# Design review: a minibinder against a Tox-PAAR-like domain-containing protein

The binder covered a surface of the Tox-PAAR-like domain-containing protein made mostly of short strands and their flanking loops. That surface offered backbone groups for hydrogen bonding, a spread of aromatic and aliphatic side chains, and a small acidic patch. All structures and binding outcomes described here were computed, and none was measured in an experiment.

Target sequence: MADDYLARKQSGWLVISTLPDVCKTPLGPVFVPVPYPVVAFLQESEKEISSVRANGHPVVVYNQSLVPTTEGDQPGTGTGLKSGTVGGKCYPKAHSKSVRAGKHPVLRHGDDFWMNGR

Starting minibinder, 67 residues: DESEAERRRRERLIAKAAKLQKKYAKKGYTVEIVAMSPGKSTFKLRDKNGQVVEVAADDPDAEPNID

Predicted starting complex, target first:
Amino acid sequence: MADDYLARKQSGWLVISTLPDVCKTPLGPVFVPVPYPVVAFLQESEKEISSVRANGHPVVVYNQSLVPTTEGDQPGTGTGLKSGTVGGKCYPKAHSKSVRAGKHPVLRHGDDFWMNGR
Amino acid sequence: DESEAERRRRERLIAKAAKLQKKYAKKGYTVEIVAMSPGKSTFKLRDKNGQVVEVAADDPDAEPNID
Repeated sequence: MADDYLARKQSGWLVISTLPDVCKTPLGPVFVPVPYPVVAFLQESEKEISSVRANGHPVVVYNQSLVPTTEGDQPGTGTGLKSGTVGGKCYPKAHSKSVRAGKHPVLRHGDDFWMNGR
Repeated sequence: DESEAERRRRERLIAKAAKLQKKYAKKGYTVEIVAMSPGKSTFKLRDKNGQVVEVAADDPDAEPNID
């Protein structure tokens, strides 16, 4: 059953964005736009399927699982110019068309996520 | 909890992805926001036509095979 391809609640599994979250950041009495690289850690995922495991760890599923916090843009307290938020939730966007854990499709290495909300 | 080796890997991946986005955005490519396993790290670059080119994310010298 275990497969190094299935996304799961395990240390070392990452959601990586190369598009920075450009956030208004305090600089004295004004805010300036600062680009922040952002990441989410699947080890911190919630609502995973605990009974279905890949390599000993619960799998992450579409339409249920999420990562509660995107990391990296927290100093940008004026929020993201595009995202409208800081440290927002991260949700599965892509998923397997054929493989499910229970009623929910699984995700694989390379499947897309929404970061910092939708 | 993230180990030191995992942290260094994360920092390398973020840096590589930023370089790829900077270099290839002008050519219409987008580096995808994707799940990455600890045992295999590849970035996907998607062009405006939907075609995907992969590049090794853990090799700082790897370049996408783009014509």

The binder's first helix lay across target Ser11, Leu14, Thr18, Pro37 and Phe41. Its second strand and the preceding loop made backbone hydrogen bonds with target Leu14, Ile16, Gly110, Asp111 and Phe113. The next loop rested on target Trp13, and the third strand reached target His109 and Asp112.

All mutations were in the binder. Each trial was compared with the baseline, the best design up to that point.

## Trial 1: Pro38Glu

Pro38Glu had a strongly negative predicted effect. The loop proline had rested against target Gly12 and Trp13, and the variant could not be placed reliably. A flexible, charged side chain was probably a poor substitute for a ring that both restrained the loop and met an aromatic surface.

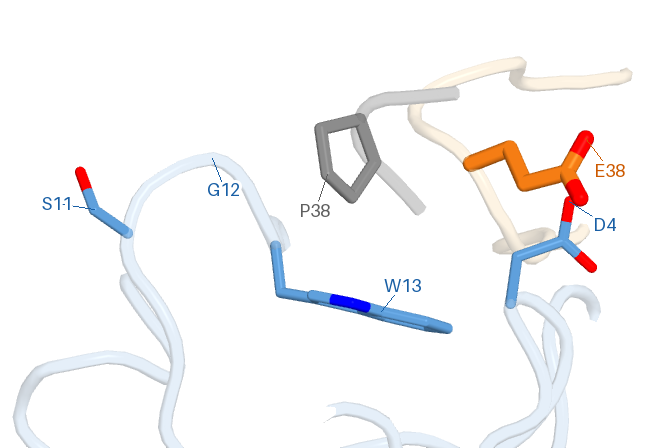
Pro38Glu laid onto the earlier pose, with the old side chain gray, the new one orange, and target Asp4, Ser11, Gly12 and Trp13 blue. Dashes in these pictures mark polar contacts in a single prediction; some don't hold up in repeat predictions, and the text doesn't count them.

## Trial 2: Val31Ile + Ala35Met

Val31Ile + Ala35Met ranked lower. Binder Val31 had touched target Thr18, while Ala35 sat against target Trp13 and Phe113, its backbone bonded to Gly110 and Asp111. No dependable pose emerged. Methionine may have crowded this close backbone pairing, although its effect was not isolated.

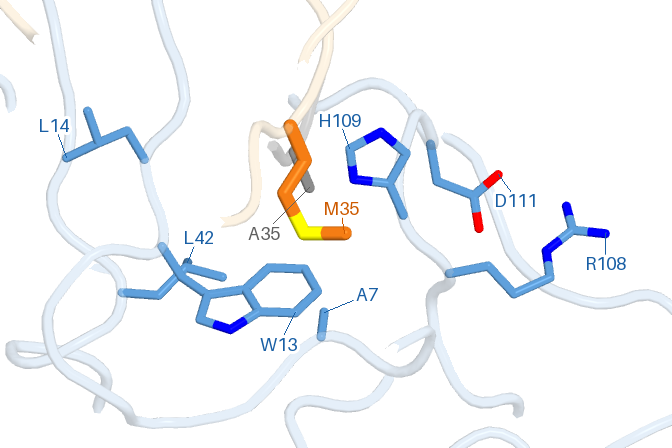
Ala35Met among target Trp13, Leu14, His109 and Asp111.

## Trial 3: Glu2Asp + Leu13Gln + Ser37Phe

With Glu2Asp + Leu13Gln + Ser37Phe, computed binding went down sharply. Binder Glu2 and Leu13 had only grazed the target, whereas Ser37 had met target Trp13 and made a backbone hydrogen bond to His109. The variant's placement was uncertain, so the loss could not be traced to any one change.

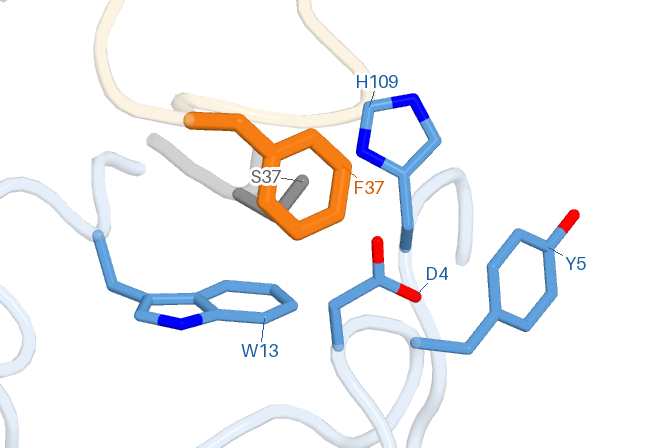
Ser37Phe on the earlier pose, beside target Asp4, Tyr5, Trp13 and His109.

## Trial 4: Arg10Asn + Phe43Met

Arg10Asn + Phe43Met was predicted to be very damaging. From the binder's helix, Arg10 had stretched over target Leu14, Val39 and Phe41, and Phe43 in its third strand had met target Ile16. The variant had no convincing pose. Asparagine lacks the long aliphatic stem that lets arginine cover a nonpolar patch, which may have contributed.

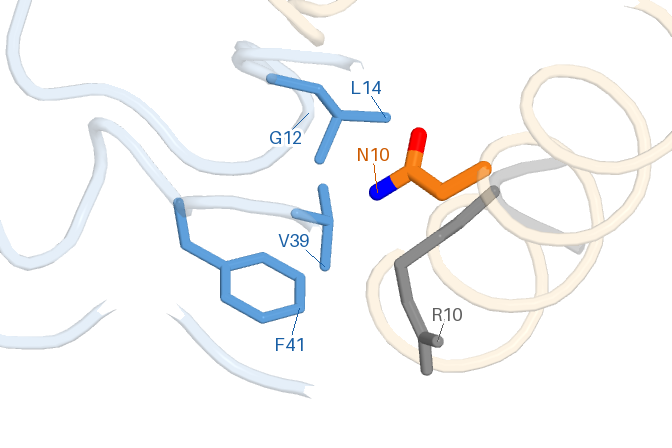
Arg10Asn on the earlier pose, with target Leu14, Val39 and Phe41.

## Trial 5: Glu6Tyr + Ala17His + Ser37Leu

The predicted effect of Glu6Tyr + Ala17His + Ser37Leu was negative. Binder Glu6 had hydrogen-bonded to target Ser11, and the small Ala17 and Ser37 had touched target Thr18 and Trp13, respectively. Every replacement added bulk, but without a reliable pose, crowding remained only a possibility.

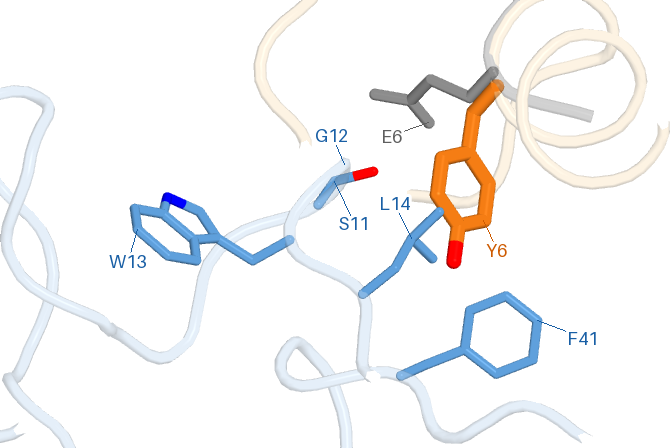
Glu6Tyr on the earlier pose, near target Ser11, Gly12 and Phe41.

## Trial 6: Arg10Phe + Met36Tyr + Thr42Ile

Arg10Phe + Met36Tyr + Thr42Ile ranked far lower. Binder Arg10 had covered the patch around target Leu14, Met36 had leaned on target Ile16, and Thr42 had hydrogen-bonded to target His109. The new contacts could not be established. Isoleucine lacks threonine's hydroxyl, and rigid rings may have fitted less easily than the flexible chains they replaced.

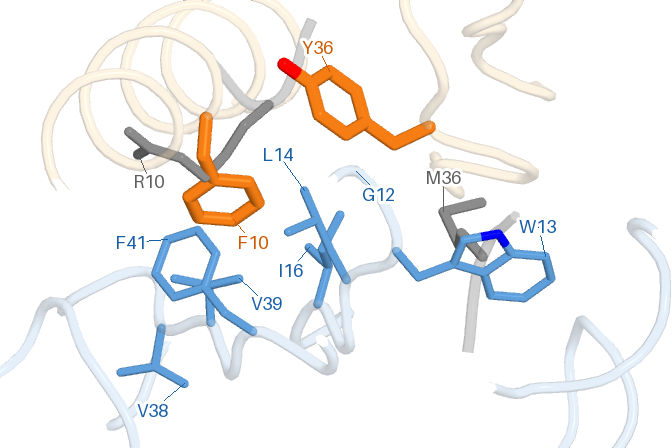
Arg10Phe and Met36Tyr with target Leu14, Ile16, Val39 and Phe41.

## Trial 7: Glu6Asp + Ala17Met + Met36Glu

Glu6Asp + Ala17Met + Met36Glu was predicted to be tolerated, ranking about level with the baseline, and was not carried forward. The binder adopted a different pose. Its Asp6 kept the hydrogen bond to target Ser11, and Met17 reached target Pro37 and Val39 where alanine had met Thr18. Binder Glu36 lost methionine's contacts with target Leu14 and Ile16. Gains and losses may have cancelled.

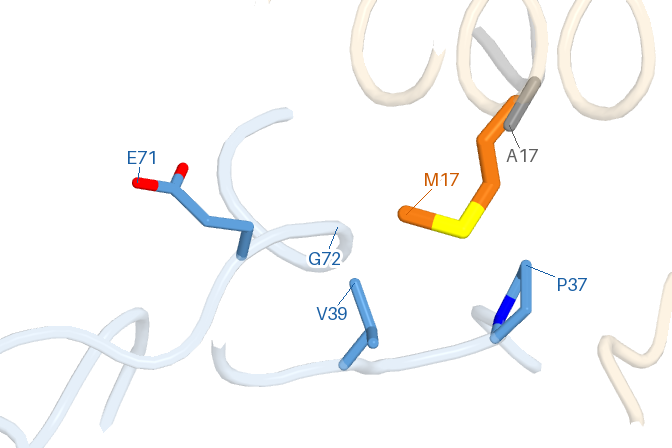
Ala17Met with the old binder laid onto the new pose, near target Pro37, Val39, Glu71 and Gly72.

## Trial 8: Asp1Leu + Glu6Ser + Ala35His

Asp1Leu + Glu6Ser + Ala35His sent computed binding steeply down. Binder Asp1 had only brushed target Ser11, Glu6 had bonded to it, and Ala35 had nestled against target Trp13 and Phe113. No trustworthy pose was found. As in trial 2, a larger residue at binder position 35 was a plausible but unproven cause.

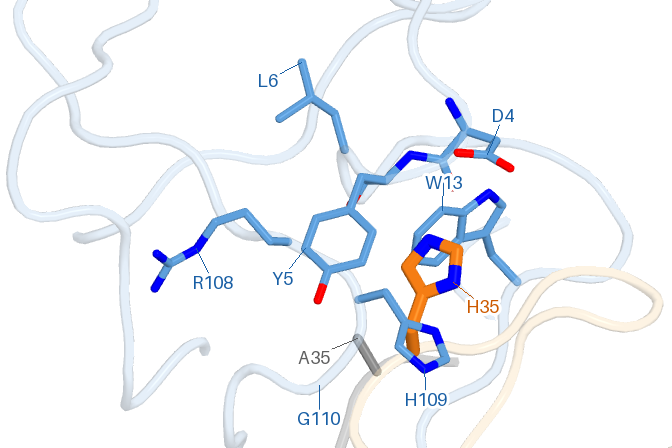
Ala35His on the earlier pose, among target Trp13, Arg108, His109 and Gly110.

## Trial 9: Ala17Leu + Ile33Tyr + Pro38Gln

Ala17Leu + Ile33Tyr + Pro38Gln ranked much lower, leaving the starting design as the baseline. Binder Ile33 had lain against target Ser17 and Met115, Ala17 against target Thr18, and Pro38 against target Gly12 and Trp13. The variant's position was unresolved. Given trial 1, losing the proline might have been enough to explain the drop.

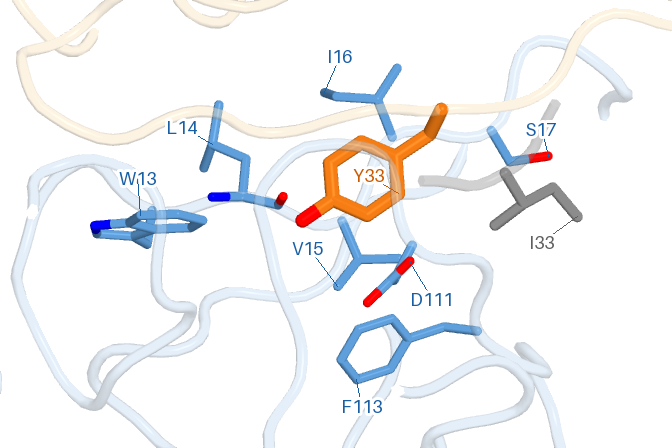
Ile33Tyr on the earlier pose, with target Val15, Ile16, Ser17 and Phe113.

## Trial 10: Ile33Pro

Ile33Pro had a strongly positive predicted effect and became the baseline. Like isoleucine, the loop proline touched target Ser17 and Met115 and made a backbone hydrogen bond with Phe113. Elsewhere, binder Arg46 gained a salt bridge to target Asp112 and Gln21 met target Thr18, while Arg10 lost contact with target Val39.

Since the local contacts were unchanged, proline may have helped by holding the backbone in a shape suited to binding. It has no amide hydrogen to donate, but its carbonyl can still accept a hydrogen bond.

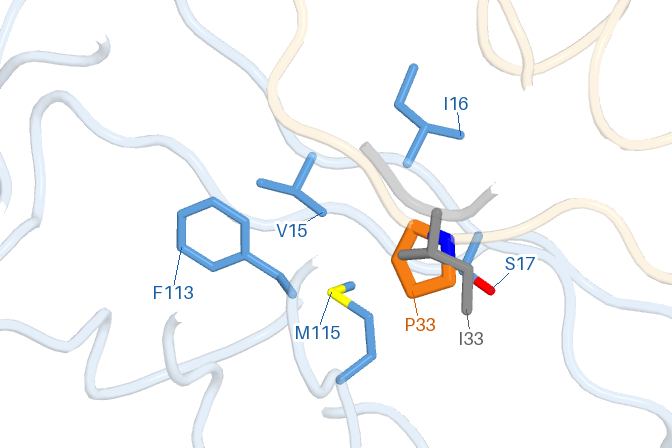
Ile33Pro beside target Ser17, Phe113 and Met115.

## Trial 11: Pro38Asp

Pro38Asp was predicted to be severely damaging. The ring that had met target Gly12 and Trp13 was gone, and no clear pose remained. The result echoed trial 1 in a higher-ranking background, although neither trial separated the loss of proline from the addition of negative charge.

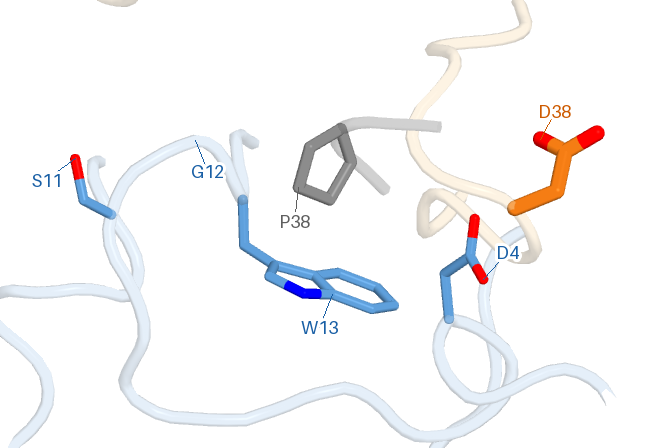
Pro38Asp on the earlier pose, near target Asp4, Gly12 and Trp13.

## Trial 12: Glu6Thr + Gln21Leu + Pro33Leu

Computed binding went far down with Glu6Thr + Gln21Leu + Pro33Leu. Binder Glu6 and Gln21 had contacted target Ser11 and Thr18, and Pro33 had sat on target Ser17 and Met115. The variant could not be positioned with confidence. Leucine was still nonpolar but gave up proline's backbone restraint, a likely part of the loss.

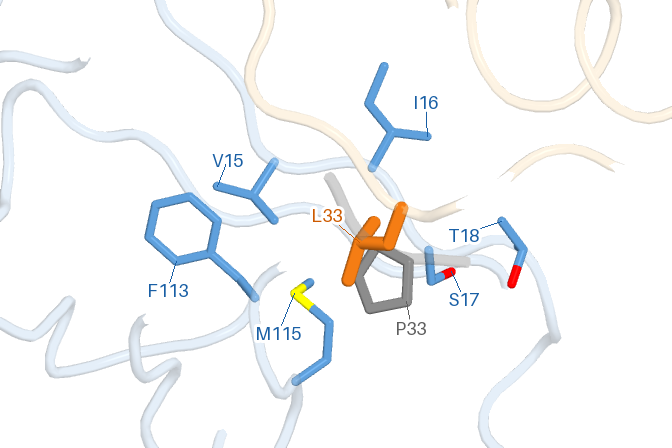
Pro33Leu with target Ser17, Thr18, Phe113 and Met115.

## Trial 13: Ala35Met + Pro38Ser + Ser41Thr

Ala35Met + Pro38Ser + Ser41Thr ranked far below the baseline. Binder Ala35 and Pro38 had both touched target Trp13, while Ser41 had no lasting contact. Disturbing the fit around that tryptophan was a reasonable explanation, though there was no reliable pose to confirm it.

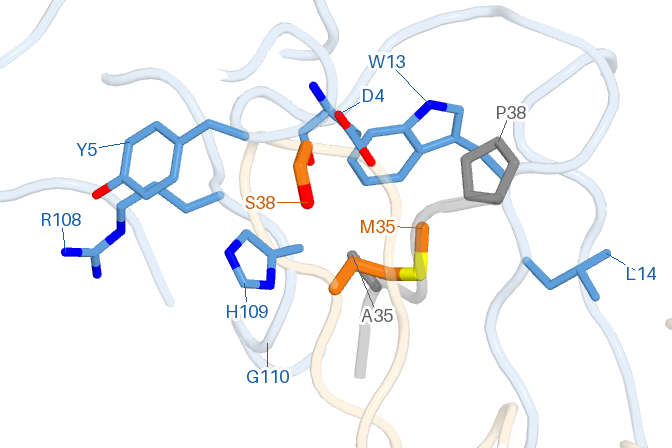
Ala35Met and Pro38Ser on the earlier pose, around target Trp13, His109 and Gly110.

## Trial 14: Glu32Val

For Glu32Val, the predicted effect was strongly negative. The loop glutamate had sat near the like-charged target Asp112, and valine settled against that same residue. Binder Ser37 gained a backbone hydrogen bond to target His109, and Glu6 lost its packing against target Ser11. These modest changes did not explain so large a drop. An apparent charge repulsion was a poor guide to which residue could be replaced.

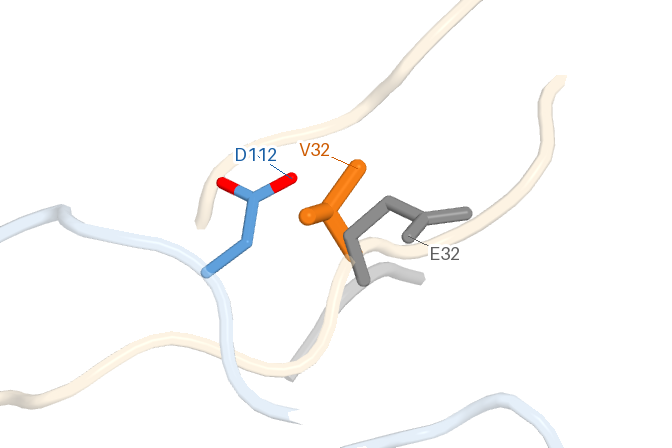
Glu32Val next to target Asp112.

## Trial 15: Lys19Arg + Val31Ile + Ser37Arg

Lys19Arg + Val31Ile + Ser37Arg was predicted to be advantageous, and all three mutations entered the baseline. Binder Ser37 had touched target Asp4 and Trp13. Arginine there hydrogen-bonded to the backbone of target Asp4 and lay against Tyr5, Trp13 and His109. Binder position 19 made no steady contact before or after, and position 31 stayed marginal.

Arg37 was therefore the likeliest contributor, though it was never tested alone. Its guanidinium group can rest on aromatic rings while donating hydrogen bonds, a combination unavailable to the phenylalanine and leucine tried earlier.

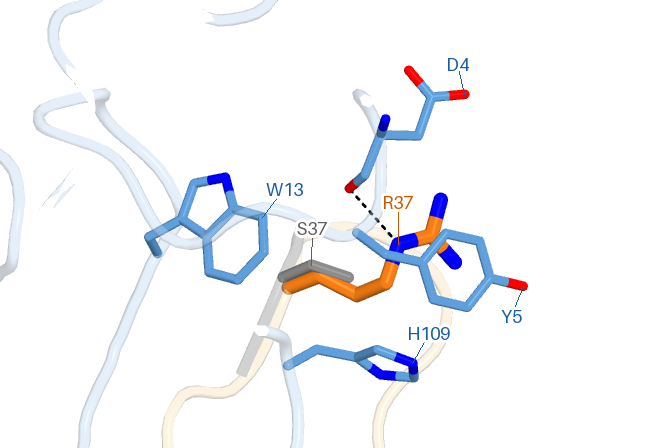
Ser37Arg among target Asp4, Tyr5, Trp13 and His109.

## Trial 16: Gln21Asn + Pro33Val + Lys40Tyr

Gln21Asn + Pro33Val + Lys40Tyr brought computed binding down by a wide margin. Binder Gln21 had hydrogen-bonded to target Thr18, Pro33 had met target Ser17 and Met115, and Lys40 had scarcely reached target His109. The resulting pose was uncertain. As in trial 12, losing Pro33 was a likely cause, but both trials also changed Gln21.

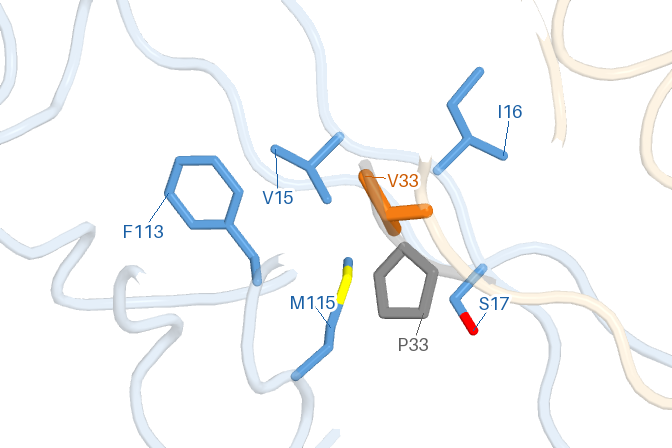
Pro33Val on the earlier pose, beside target Ser17, Phe113 and Met115.

## Trial 17: Asp1Ser + Ile31Val

Asp1Ser + Ile31Val ranked higher, and both mutations were kept. Binder Asp1 had skimmed target Ser11 and Gln43, and serine skimmed only Ser11. The restored Val31 lost isoleucine's faint contact with target Thr18, which instead gained a hydrogen bond from the backbone of binder Ala17 and packing from binder Ala18. The helix may have seated better, but neither mutation could be credited separately.

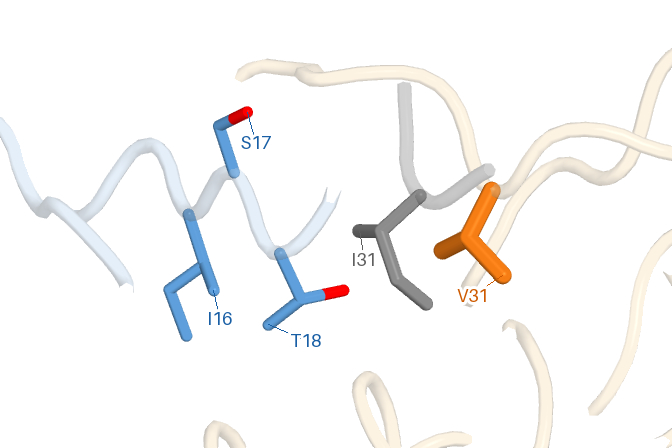
Ile31Val near target Ile16, Ser17 and Thr18.

## The final design and the target's preferences

The best design came from trial 17 and carried Asp1Ser + Lys19Arg + Ile33Pro + Ser37Arg relative to the start. It ranked far higher than the starting design, and its interface was predicted with confidence.

Final sequence: SESEAERRRRERLIAKAARLQKKYAKKGYTVEPVAMRPGKSTFKLRDKNGQVVEVAADDPDAEPNID

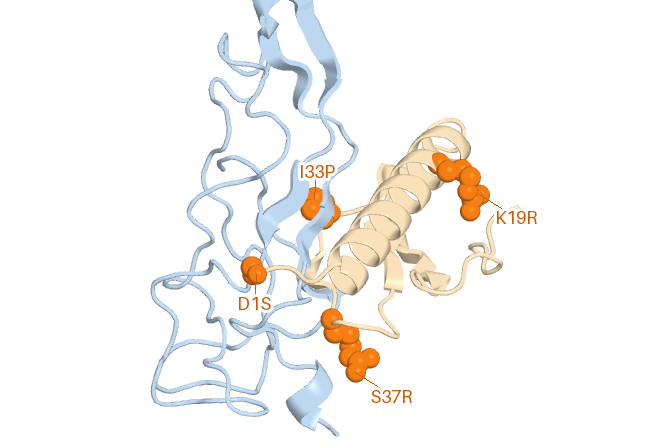
The whole final complex, with the target pale blue, the binder pale orange and side chains that differ from the start as orange spheres.

The predictions favored an interface centered on binder positions 33 to 38, with backbone hydrogen bonds to target Leu14, Gly110, Asp111 and Phe113. The clearest evidence, from single mutations, supported proline at both ends: Pro33 against target Ser17 and Met115, and Pro38 against target Gly12 and Trp13. Combined mutations suggested a small residue at binder position 35 and a long hydrogen-bond donor, arginine, at position 37 to meet the target's aromatic cluster.

Around this core, the favored design used Glu6 to bond with target Ser11, and the aliphatic portions of Arg10, Leu13 and Ile14 to cover target Leu14, Ile16, Pro37, Val39 and Phe41. Binder Ala17 and Ala18 sat close to target Thr18, while binder Lys44 and Arg46 formed salt bridges with target Asp112. None of these supporting positions was tested alone.

The predictions argued against an acidic residue at binder position 38 and against exchanging Glu32 for valine, despite its acidic neighbor on the target. Less directly, they also disfavored adding bulk at position 35, placing a large nonpolar side chain at position 37, or replacing Arg10 or Pro33.